# Varying an antibody against a diatom LYR protein, one residue at a time

The target is a Complex 1 LYR protein domain-containing protein from Bacillariophyta, or possibly one domain of it: MVVPATRAKALSLYRQLLRGAEKMPTPNRRKFVVKKTRTEFRSNKSLTDPDEIQFCIRLADTNLDTVMIQAEHLTRLMKDPTYHADI

The starting binder is an antibody Fv: VH: EVQLVESGGGLVKPGGSLRLSCAASGFTFSLQHMHWVRQTPEKRLEWVATIFSSGSKTYFPDSVKGRFTISRDNAKNSLYLQMNSLRAEDTAVYYCARDTLEISGPVYFIMDVWGQGTTVTVSS VL: DIVMTQTPLSLSVTPGQPASISCKSSQRLYNYFSGTVLNWYLQKPGQSPQLLIYYVSNRASGVPDRFSGSGSGTDFTLKISRVEAEDVGVYYCMQTFVFPYTFGGGTKVEIK

The site is mostly helical. VL faces a hydrophobic patch around target L17, F32, V33 and V67, along with a stretch from target E52 to N63. VH covers target D65 through L77 and reaches the loop carrying D80, Y83 and I87.

Every structure and binding outcome here is a prediction, and none has been tested by experiment. Binder residues carry a VH or VL label, and numbering runs sequentially along each chain. Each trial makes one substitution in the parent, the best design so far.

## Trial 1: VL F33N

VL F33N, in CDR-L1, is predicted to destabilize the complex. The phenylalanine nestles among target L17, F32, V33, K36, N63 and V67, whereas asparagine holds no steady contact. A small polar amide is probably a poor match for this largely greasy patch. Nearby, VL R28 loses its salt bridge to target E52, and new CDR-L3 contacts do not compensate.

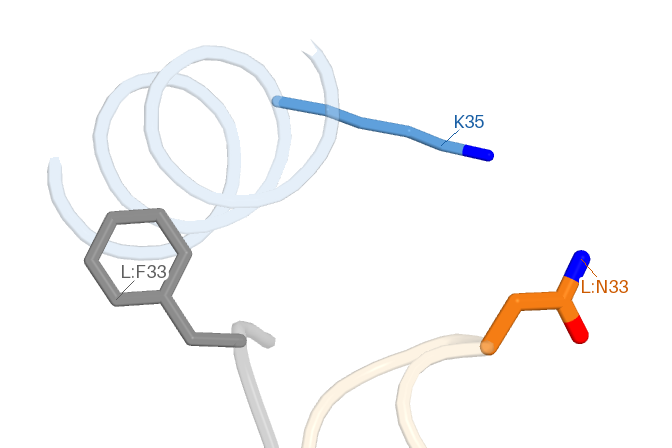
VL F33N near target K35, with the old binder laid onto the new pose, the old side chain gray, the new one orange and the target blue. These views use one predicted model apiece and draw its polar contacts as dashes; a bond that most other predictions lack is treated as absent in the text.

## Trial 2: VH S54N

With VH S54N in CDR-H2, computed binding goes down sharply. The serine hydrogen-bonds to target E72. The variant cannot be placed reliably on the target, so its contacts are unknown. Asparagine may be too bulky for a spot that suits a small hydroxyl, but that is a guess.

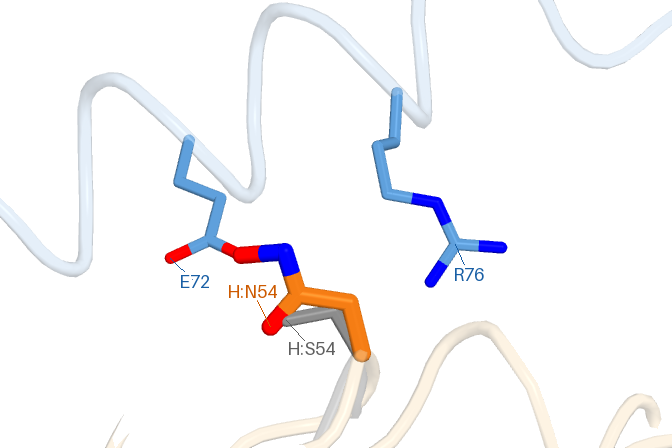
VH S54N with target E72 and R76.

## Trial 3: VL Y32L

The calculation disfavors VL Y32L in CDR-L1. Tyrosine lies against target K36, E40, L59 and N63 and hydrogen-bonds to N63. Leucine keeps only K36 and E40, and neighboring VL N31 also loses its hydrogen bond to target N63. The shorter side chain seems unable to span the site.

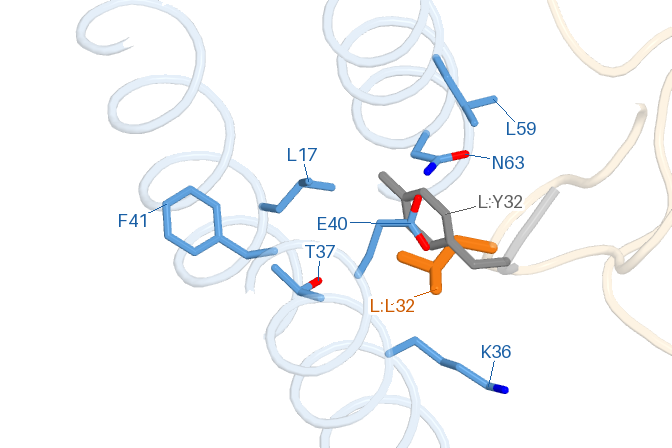
VL Y32L among target K36, E40, L59 and N63.

## Trial 4: VH S104M

VH S104M, in CDR-H3, leaves computed binding about the same and is not kept. Serine only grazes target R29, and methionine only grazes target D86. With so little contact either way, the extra hydrophobic bulk appears to go unused.

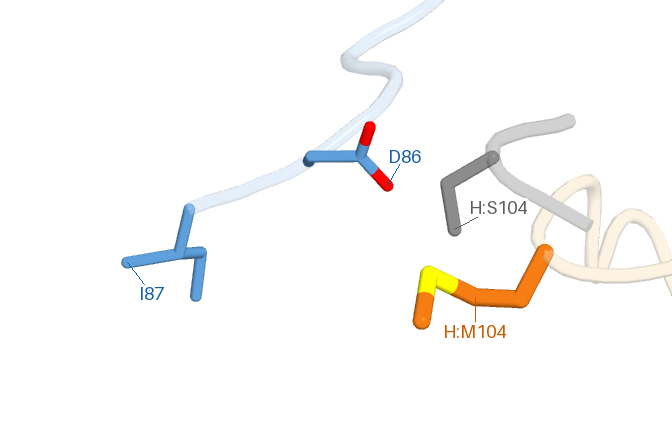
VH S104M near target D86 and I87.

## Trial 5: VH Y108F

Removing a CDR-H3 hydroxyl through VH Y108F is predicted to diminish binding. Tyrosine rests against the polar target residues T66 and Q70, while phenylalanine meets the nonpolar I69 instead. The hydroxyl may help seat the ring on the more polar part of this helix.

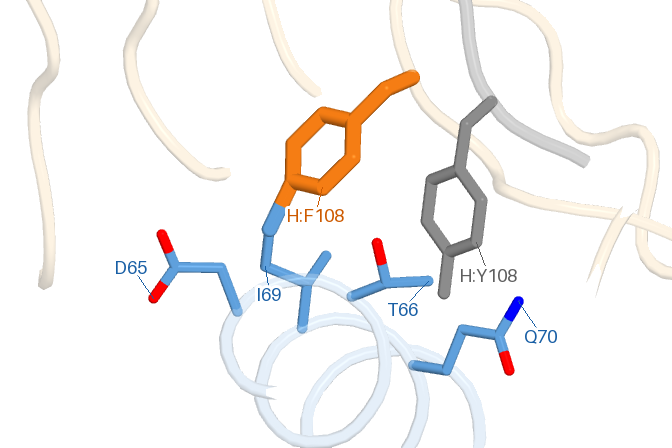
VH Y108F with target D65, T66, I69 and Q70.

## Trial 6: VH F52L

VH F52L, in CDR-H2, is predicted to stabilize the complex and becomes the parent. Both side chains touch target I69, so the differences lie around them. VH Y59 gains contact with target I69, VH S54 with target R76 and VH P106 with target R29, while VH K57 leaves target I69 and VH Y108 leaves target T66. The smaller leucine may let the loops settle more comfortably.

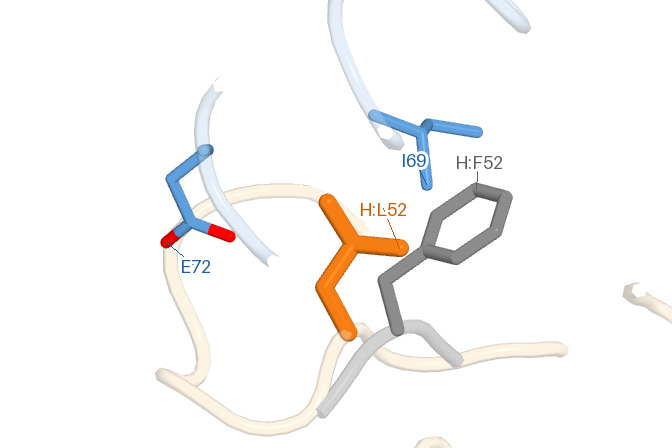
VH F52L beside target I69 and E72.

## Trial 7: VL Y32L

On the parent carrying VH F52L, VL Y32L sends computed binding down. Leucine again retains target K36 and E40 but gives up L59 and N63. In this parent the tyrosine has no hydrogen bond to target N63, which suggests that its size and shape matter in their own right.

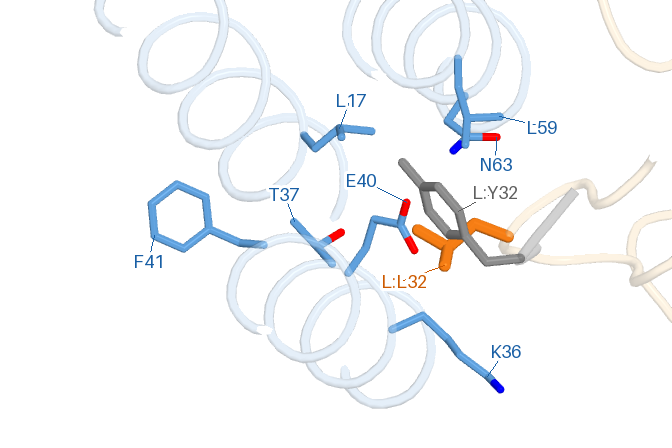
VL Y32L with target K36, E40, L59 and N63.

## Trial 8: VH S56D

VH S56D, in CDR-H2, is disfavored by the calculation. The parent's serine hydrogen-bonds to target E72, but aspartate finds no lasting partner. The likely reason is that a hydrogen bond donor has become a negative charge beside a negatively charged glutamate.

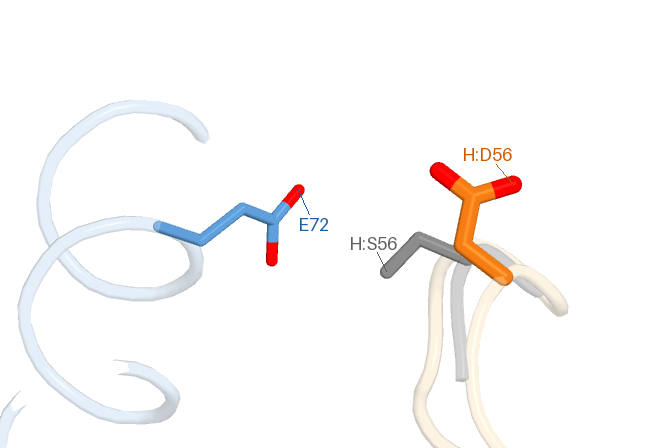
VH S56D near target E72.

## Trial 9: VL Y32N

The substitution VL Y32N is predicted to destabilize the complex. Asparagine touches target T39 and hydrogen-bonds to target E40, but abandons the tyrosine's contacts with target K36, L59 and N63. These new polar bonds apparently cannot replace the broad surface of a ring.

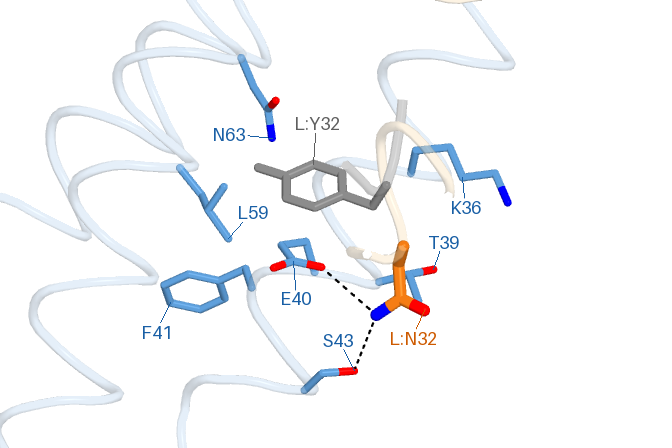
VL Y32N among target K36, T39, E40, L59 and N63.

## Trial 10: VL F97L

With VL F97L in CDR-L3, computed binding goes up, and the substitution joins VH F52L in the parent. Leucine sits against target F55 and L59, as phenylalanine does. Elsewhere, VL F33 gains contact with target F32, and VL F99 with target T62. A smaller hydrophobic residue may preserve the local fit while letting other side chains approach.

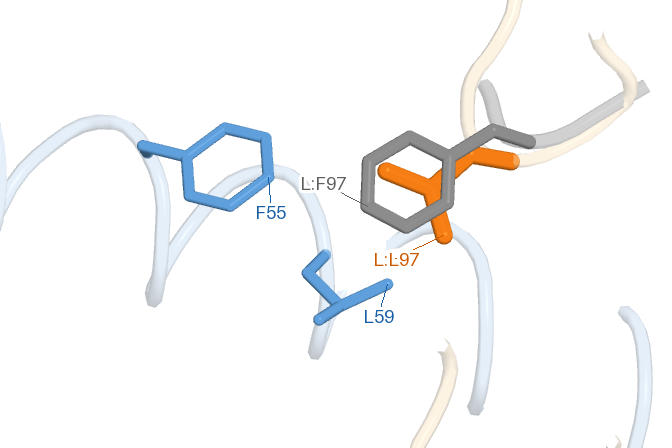
VL F97L beside target F55 and L59.

## Trial 11: VL F99R

VL F99R, in CDR-L3, makes little difference to predicted binding, so the parent stays. Phenylalanine touches target T62 and has a backbone hydrogen bond with target R58. Arginine exchanges these for a salt bridge to target D65, in what looks like an even trade.

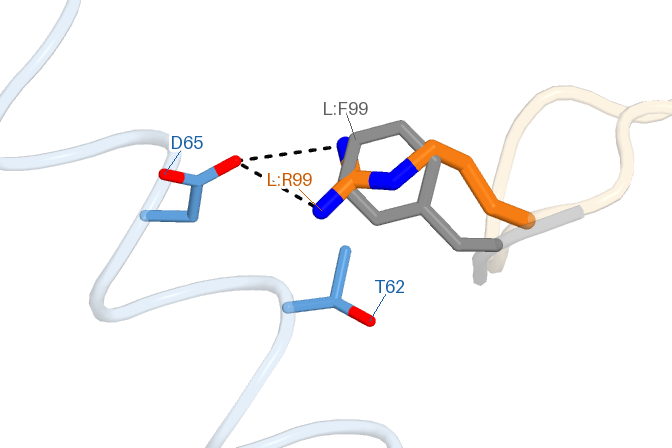
VL F99R with target T62 and D65.

## Trial 12: VL Y32L

With VH F52L and VL F97L in place, VL Y32L is predicted to diminish binding. Leucine now reaches target N63 as well as K36 and E40, but lacks the tyrosine's hydrogen bond to N63 and its contact with L59. Every replacement tried here loses target L59, which points to reach as part of tyrosine's value.

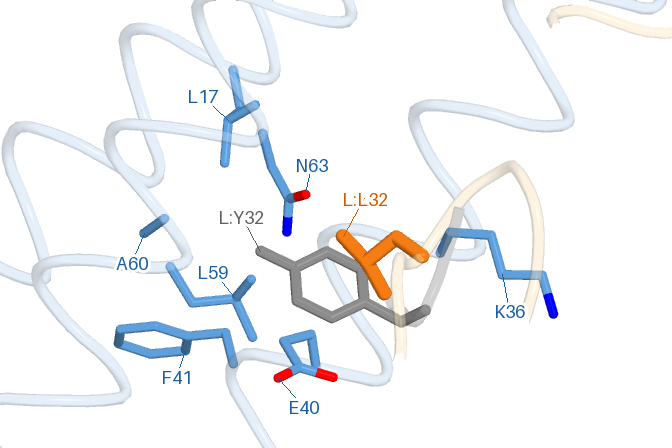
VL Y32L surrounded by target K36, E40, L59 and N63.

## Trial 13: VH L31H

Computed binding holds roughly level with VH L31H in CDR-H1, and the substitution is not carried forward. Histidine keeps leucine's backbone hydrogen bond with target H73 and its contacts with L77 and D80. It also touches target Y83 and hydrogen-bonds to D80. The cost of drawing a polar ring out of water may cancel these gains.

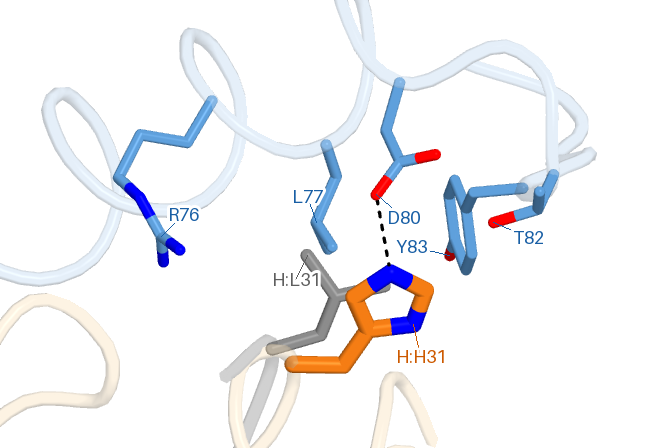
VH L31H near target L77, D80 and Y83.

## Trial 14: VH P106F

VH P106F, in CDR-H3, is predicted to boost binding and enters the parent. Proline merely brushes target R29 and Q70, whereas phenylalanine fits among target M24, F32, V33, T66, V67 and Q70. The ring probably helps by burying more of the hydrophobic patch that VL F33 also covers. VH G105 gains a backbone hydrogen bond to target R29, perhaps because the loop is freer without proline.

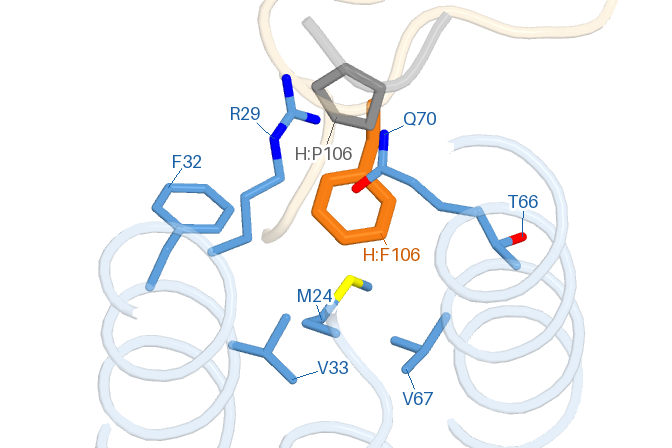
VH P106F among target M24, R29, F32, V33, T66, V67 and Q70.

## Trial 15: VL Y30F

The calculation disfavors VL Y30F in CDR-L1. Either ring makes only glancing contact with target L59. On the other chain, VH K57 loses a salt bridge to target D65, but the local contacts do not explain the result.

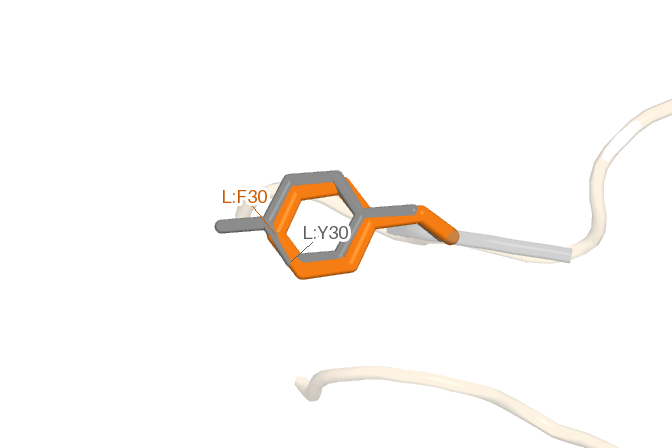
VL Y30F, with no target residue close enough to draw.

## Trial 16: VL L97I

VL L97I, in CDR-L3, leaves computed binding essentially unchanged, and leucine stays. Leucine rests against target F55 and L59, while isoleucine only skims L59 and T62. VL N31 picks up contact with target L59, but the VH K57 salt bridge and the bond from VH G105 to target R29 disappear. The contacts do not show why these losses are tolerated.

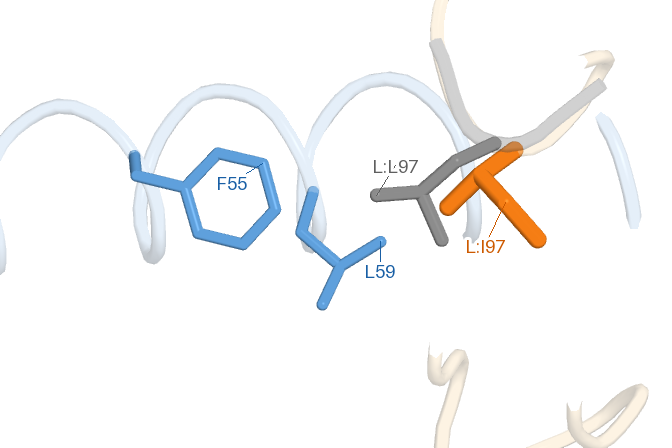
VL L97I beside target F55 and L59.

## The design with VH F52L, VH P106F and VL F97L

The best design of the series carries these three substitutions, and the calculation strongly favors it over the start, with a confidently predicted interface.

Its sequence is: VH: EVQLVESGGGLVKPGGSLRLSCAASGFTFSLQHMHWVRQTPEKRLEWVATILSSGSKTYFPDSVKGRFTISRDNAKNSLYLQMNSLRAEDTAVYYCARDTLEISGFVYFIMDVWGQGTTVTVSS VL: DIVMTQTPLSLSVTPGQPASISCKSSQRLYNYFSGTVLNWYLQKPGQSPQLLIYYVSNRASGVPDRFSGSGSGTDFTLKISRVEAEDVGVYYCMQTLVFPYTFGGGTKVEIK

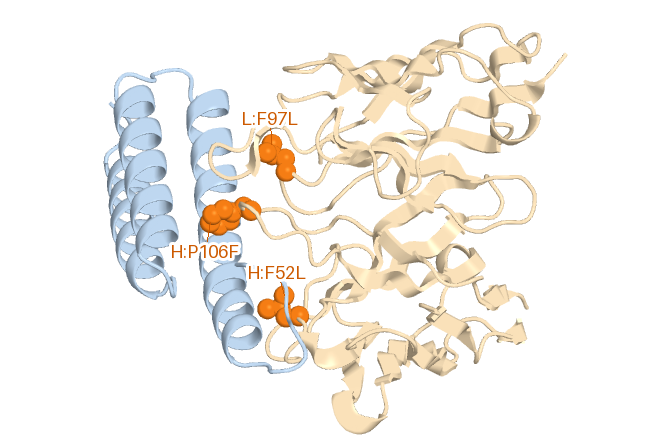
The whole complex, with the target pale blue, the binder pale orange and the side chains that differ from the start as orange spheres.

## What this target wants from a binder

The predictions favor aromatic rings on the hydrophobic patch around target F32, V33 and V67, supplied by VL F33 and VH F106. Beside it, they favor tyrosine at VL 32, long enough to stretch from target K36 and E40 to L59 and N63. Larger is not always preferred: leucine outranks phenylalanine at VH 52, against target I69, and at VL 97, against target F55 and L59. Isoleucine does about as well at VL 97.

Polar contacts complete the modelled interface. The small hydroxyls of VH S54 and VH S56 bond to target E72, while VH K57 and VL R28 pair with target D65 and E52, respectively.

The calculation argues against shrinking VL Y32, putting a small polar residue at VL 33, placing asparagine at VH 54 or aspartate at VH 56, and removing the hydroxyl from VH Y108 or VL Y30. It tolerates the substitutions tried at VH 31, VH 104 and VL 99, a reminder that a new hydrogen bond or salt bridge need not raise predicted binding.